The target was an ADF-H domain-containing protein.

Target sequence: MASGIAIADKCVEAYKALSKREYGSIILKINDDMSEVGVDKCMPPSAGDLETEWKNLVSGLPENGCRYIISDFSWKETPTVTKSKIIMILWSAEYAPVRHRTVYAASKESVATKMAVQKSIQAVELEDIAYLAIKRDVTK

Starting minibinder: QNRMLYYNIAKNLYYDMDKKDKELIKIGQEIMRRLEKLIENDDESEEEEEEEEEVLESLFKFIKKIDKRKNQ

Here is the predicted structure of the unmutated complex.
Amino acid sequence: MASGIAIADKCVEAYKALSKREYGSIILKINDDMSEVGVDKCMPPSAGDLETEWKNLVSGLPENGCRYIISDFSWKETPTVTKSKIIMILWSAEYAPVRHRTVYAASKESVATKMAVQKSIQAVELEDIAYLAIKRDVTK
Amino acid sequence: QNRMLYYNIAKNLYYDMDKKDKELIKIGQEIMRRLEKLIENDDESEEEEEEEEEVLESLFKFIKKIDKRKNQ
């Protein structure tokens, strides 16, 4: 692991719940002393409008900070067919302190490997993480 | 204290990377050298804090370059 930062067991537990569809998304955060990746938030599975619920999730992200988002990202393939894919997003706000941006970037591969997530995306501004932008990326 | 974390990041990346890229070798060595100096000084003056931020920007770019090479 490039950074040596530990990944808390609670992150793995939250991912297992996500894979069982007990959560729709989980948000991970490196703690203040940079010793550990922990769980910041767990979001319920989608129960309504997919784009609106995604906007609500994004609205909670720090404007000048970083997070990992692991999401069972969902979209309508046709009006009657909903598909999903588990993805990881590194939210790395452009104006976050450089120490945060660096440490999250250095730990990204370890988190993705520990969670067995194959698809990862980096987002630095809101346009990068807009629902339609993510949908285009995952449907290529 | 965080300076040792940054140094360990740089060191692990440097020793894990493909040593065929002469530019990356120089960048990694310089980042480690600058961090070693910051750790030895153990100083929180404005000058040292500015150097720390500059080295961290270089380290961030170094991480991005290594990630690009892995994806090719």

None of these binders was made or tested, so every structure and binding effect is a prediction.

The first variant made the replacements L5M/I63V in the starting binder, which served as the template. Binder Leu5 had rested against target Ile5 and Met34, and Ile63 against target Ala105 and Ala106. Computed against the template, the pair was negative for binding. Met5 kept only Met34, while Val63 still reached both alanines. The lost Ile5 contact or the smaller side chain at 63 may have loosened the fit.

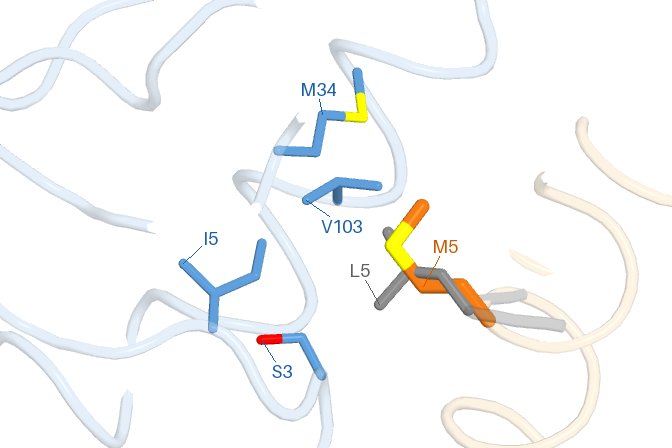
L5M near target Ile5 and Met34, with the old side chain gray, the new one orange and target residues blue. Only one of the repeated predictions is pictured each time, with dashes for its possible hydrogen bonds; the text goes by what most predictions agree on, which may be fewer bonds.

I9E/L56Y changed binder Ile9, which touched target Ser3 and Ala106, and Leu56, which lay against target Val98 and Arg99 and hydrogen-bonded through its backbone to Thr102. Predicted recognition of the target was far poorer than in the template. No reliable bound arrangement emerged, though burying a charge at 9 or adding a bulky ring at 56 could each be costly.

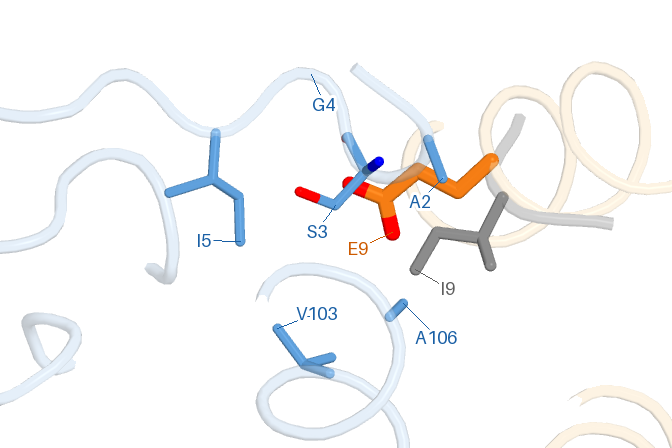
I9E laid onto the template's pose, near target Ser3, Val103 and Ala106.

I9A/E53I again replaced Ile9, the neighbor of target Ser3 and Ala106, along with binder Glu53, which leaned on target Val98. The combination was modelled as strongly unfavorable for binding. Ile53 retained Val98, while Ala9 lost Ala106 and gained a backbone hydrogen bond with target Ala2. Elsewhere, a salt bridge to target Arg99 appeared, but the bridge to Arg101 and a contact with Met34 disappeared. Alanine may have been too small to fill the space.

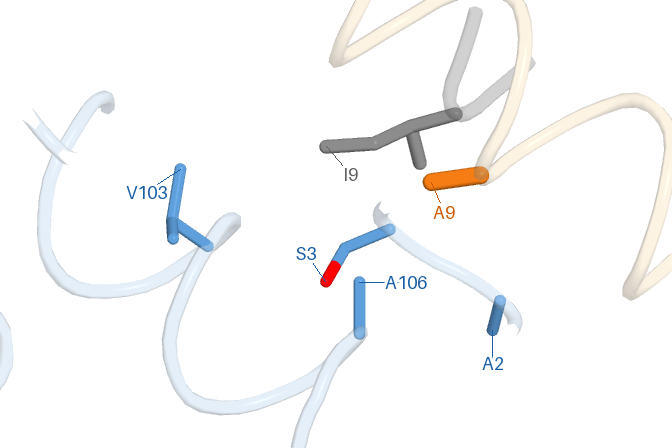
I9A beside target Ala2, Ser3, Val103 and Ala106.

I9V/N12S/K70E altered Ile9 together with binder Asn12, hydrogen-bonded to the backbone of target Ala2, and Lys70, salt-bridged to target Glu109. This set was expected to weaken the complex greatly. Val9 kept its predecessor's partners, but Ser12 only grazed the target's first two residues, Glu70 had no lasting contact, and nearby binder residues let go of target Met34 and Arg99. Losing both polar links was a plausible cause.

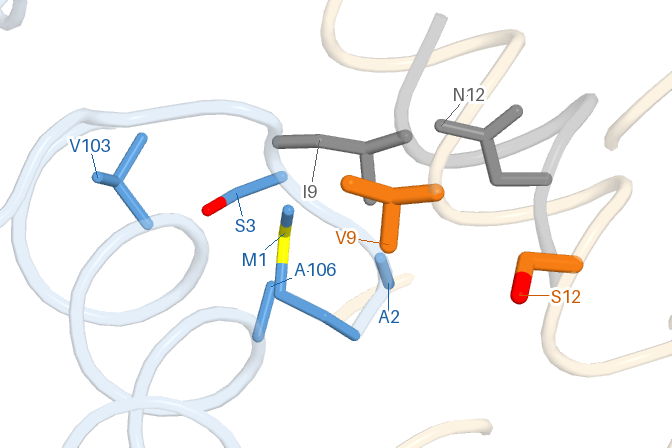
I9V and N12S with target Met1, Ala2, Ser3 and Ala106.

L5K/N12Q replaced the binder leucine touching target Ile5 and Met34 and the asparagine bonded to target Ala2. The variant was predicted to bind less strongly than the template. Lys5 held only Met34, and Gln12 found no stable partner. Glutamine carries the same amide as asparagine, so its extra length may have spoiled the hydrogen-bond geometry.

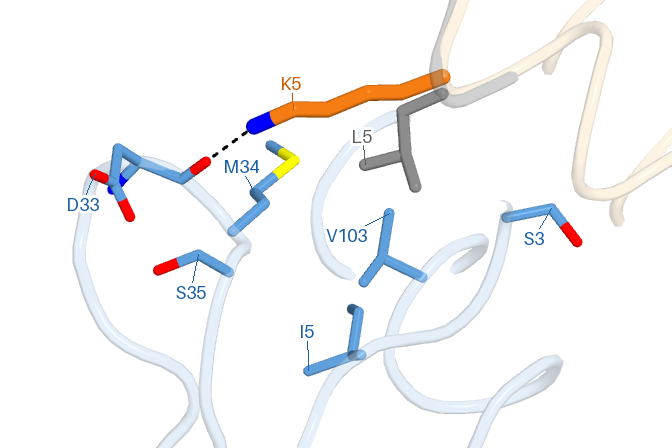
L5K near target Ile5, Asp33 and Met34.

In I9S/F60W/K64D, the Ile9 replacement was joined by changes to binder Phe60, which lay on target Arg101 and Ala105, and Lys64, which had no regular partner. The computed effect on binding was negative. Ser9 lost target Ala106, Trp60 lost Ala105, and Asp64 merely brushed target Gln122. The salt bridge from binder Glu57 to Arg101 also vanished. Poorer coverage of the two alanines probably contributed.

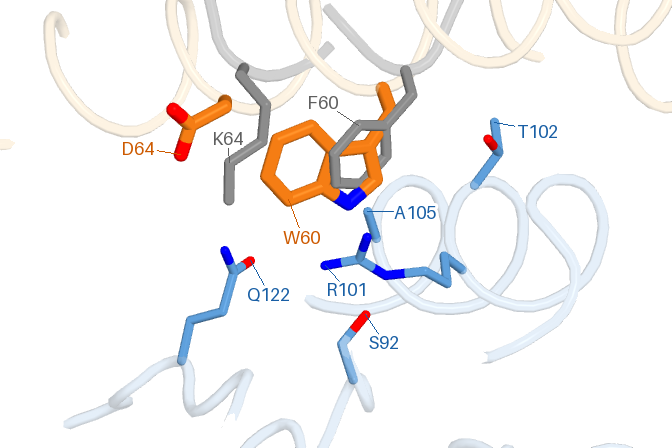
F60W and K64D with target Arg101, Ala105 and Gln122.

E57S/I63F changed binder Glu57, which touched target Val98 and paired with Arg101, and Ile63, over the target's alanine pair. Modelled recognition fell far below the template's. Ser57 could not form the salt bridge. Phe63 still met both alanines, but binder Phe60 lost Ala105 and Leu56 lost its bond to target Thr102, suggesting that the larger ring displaced its neighbors.

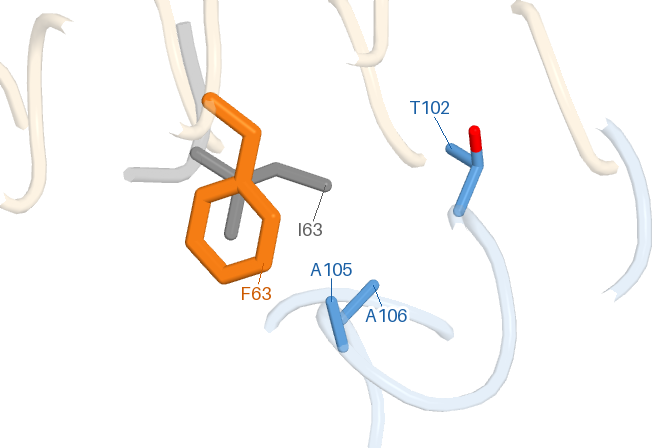
I63F against target Thr102, Ala105 and Ala106.

N12V/I63T replaced the binder's amide at target Ala2 and its isoleucine at target Ala105 and Ala106. The pair was predicted to be highly unfavorable for binding. Val12 touched Ala2 without a hydrogen bond, and Thr63 reached only Ala105. The chemistry seemed mismatched at both sites, with a hydrocarbon facing polar backbone and a hydroxyl facing methyl groups.

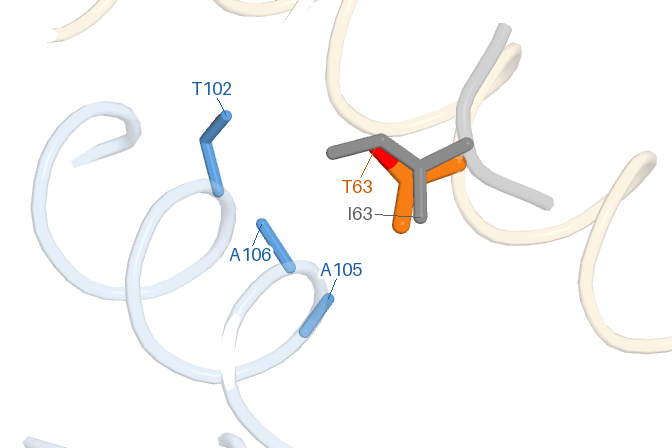
I63T beside target Thr102, Ala105 and Ala106.

Y6T/I63Q exchanged binder Tyr6, which lay along target Arg99, and the same alanine-covering Ile63. These replacements were expected to leave the complex much weaker. The binder could not be placed with confidence, so no contacts explained the result, although both changes removed hydrophobic surface.

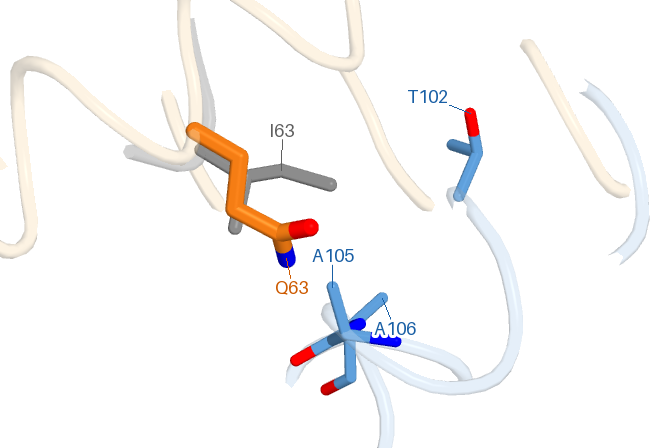
I63Q with target Thr102, Ala105 and Ala106.

N2H/E53D/D67E involved binder Asn2, a loop residue with no consistent contact, Glu53 on target Val98, and Asp67, which scarcely reached target Lys108. The variant was predicted to bind more strongly and became the template. His2 settled against target Asp33 and Met34 and hydrogen-bonded to the Asp33 backbone. Asp53 kept Val98, and the longer Glu67 formed a salt bridge with Lys108. Either new attachment could have supplied the gain.

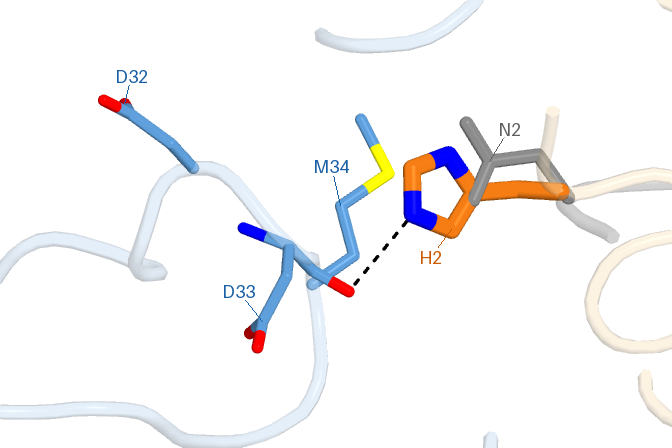
N2H next to target Asp32, Asp33 and Met34.

E52A/K70Q replaced two salt-bridged residues of this template: Glu52, paired with target Arg99, and Lys70, paired with target Glu109. The calculation came out negative for binding. Neither Ala52 nor Gln70 stayed in contact with the target, suggesting that at least one of the charge pairs was useful.

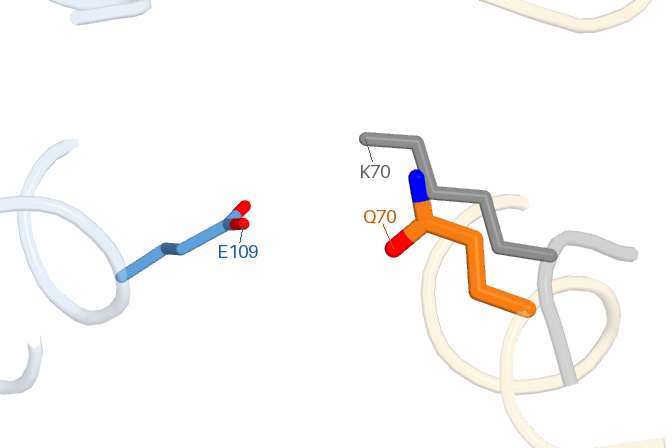
K70Q opposite target Glu109.

E48A/K64N changed binder Glu48, which made no sustained contact, and Lys64, which in this template hydrogen-bonded to target Gln122 but sat near target Lys108. Predicted recognition improved, and both replacements were carried forward. Ala48 remained out of contact, and Asn64 only skimmed Gln122. Relief of repulsion between the lysines was a likely reason, though alanine might also have steadied the binder's helix.

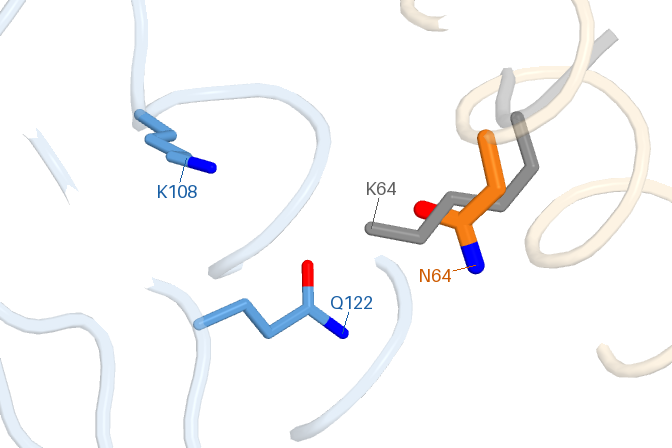
K64N near target Lys108 and Gln122.

N8I/L56W/F60Y replaced binder Asn8, in faint contact with target Ala2, Leu56, on target Val98 and Arg99, and Phe60, on target Arg101, Thr102 and Ala105. Together they were computed to be very unfavorable for binding. Ile8 had no partner, but Trp56 spread onto target Thr102 and Val103, and Tyr60 hydrogen-bonded to target Gln122. Meanwhile, binder His2 and Leu5 lost target Met34, and the bond to Asp33 broke. The bulky tryptophan may have pried that end of the binder away.

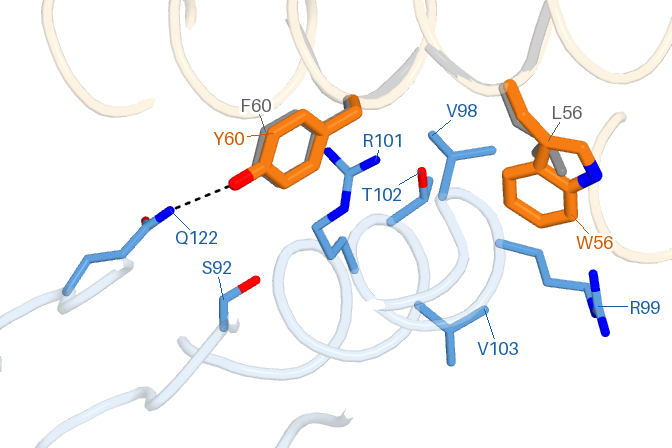
F60Y and L56W among target Val98, Arg99, Arg101, Thr102 and Gln122.

L13A/F60Y combined the same replacement of Phe60 with a change to binder Leu13, which touched target Ala2. This pair was expected to strengthen the complex, and it became the template. Tyr60 preserved the ring's contacts with target Arg101, Thr102 and Ala105 while hydrogen-bonding to Ser92 and Gln122. Binder Ala13 and Asp16 met target Met1, although Asp16 also lay near the like-charged target Glu109, and Ile9 took over target Val103 from Tyr6. The added hydroxyl plausibly helped, but so might the room freed at 13.

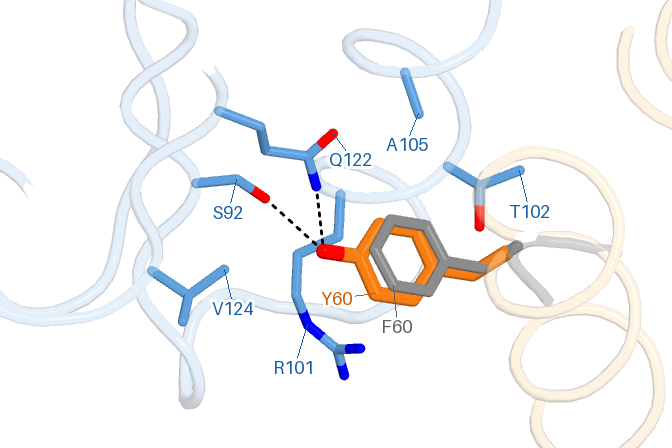
F60Y with target Ser92, Arg101, Thr102, Ala105 and Gln122.

L56W/Y60E/K70F replaced binder Leu56 at target Val98 and Arg99, Tyr60 with its bonds to target Ser92 and Gln122, and Lys70 at target Glu109. The variant was predicted to bind far less strongly. It had no dependable docked position, leaving crowding at 56, the missing ring at 60 and the missing charge at 70 as possible causes.

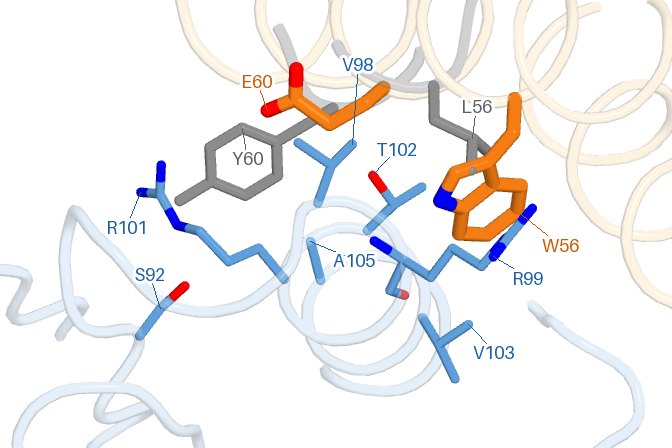
Y60E and L56W near target Ser92, Val98, Arg99 and Arg101.

L56I/E57P/Y60I changed Leu56 and Tyr60 again, along with binder Glu57, the partner of target Arg101. Compared with the template, the computed effect was strongly negative. All three new residues touched the target, but the hydrogen bonds from these positions to Thr102, Ser92 and Gln122 were gone, as were the salt bridge and some contacts elsewhere. Proline may also have distorted the binder's helix.

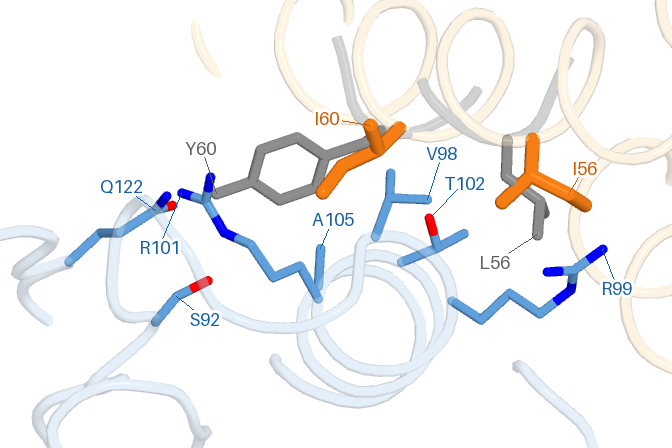
Y60I and L56I among target Ser92, Val98, Thr102 and Gln122.

The best design overall was the L13A/F60Y variant, which also carried N2H/E53D/D67E and E48A/K64N. It was predicted to bind far better than the starting binder, with a confidently modelled interface.

Final sequence: QHRMLYYNIAKNAYYDMDKKDKELIKIGQEIMRRLEKLIENDDESEEAEEEEDEVLESLYKFINKIEKRKNQ

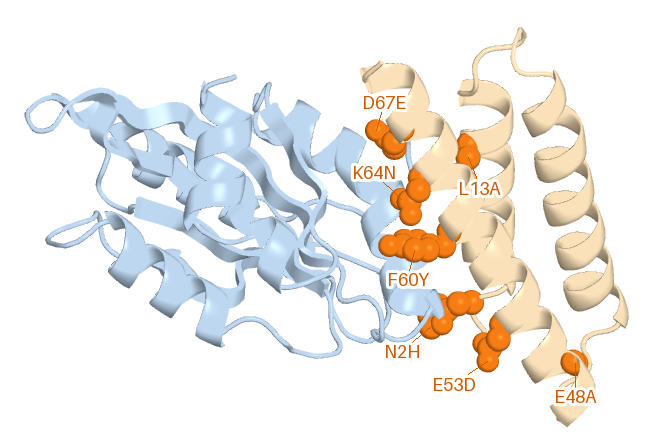
The final complex, with the target pale blue, the binder pale orange and side chains that differ from the start as orange spheres.

The predictions favored a binder that covered the target helix from Val98 to Ala106 with medium-sized hydrophobic side chains: Ile9, Leu56, Leu59 and Ile63. Binder position 60 suited tyrosine, whose ring lay on that helix while its hydroxyl could reach target Ser92 and Gln122. Binder Leu5 and Tyr6 extended the coverage to target Met34 and Arg99.

Around this core, the models favored binder His2 and Asn12 for hydrogen bonds to the target's backbone, a small Ala13 beside target Met1, and salt bridges from Glu57 and Lys70 to target Arg101 and Glu109. Neutral Asn64 avoided a like-charge pairing and bonded to target Gln122 in the final model. The case for binder Glu67 was less clear, since it ended up near target Glu109 without its bridge to Lys108.

Because replacements always came in groups, these preferences remained inferences. Still, the predictions argued against small or polar residues at binder positions 9 and 63, large rings at 56 and 63, proline within the contact helix, and giving up the polar links at 12, 57 and 70.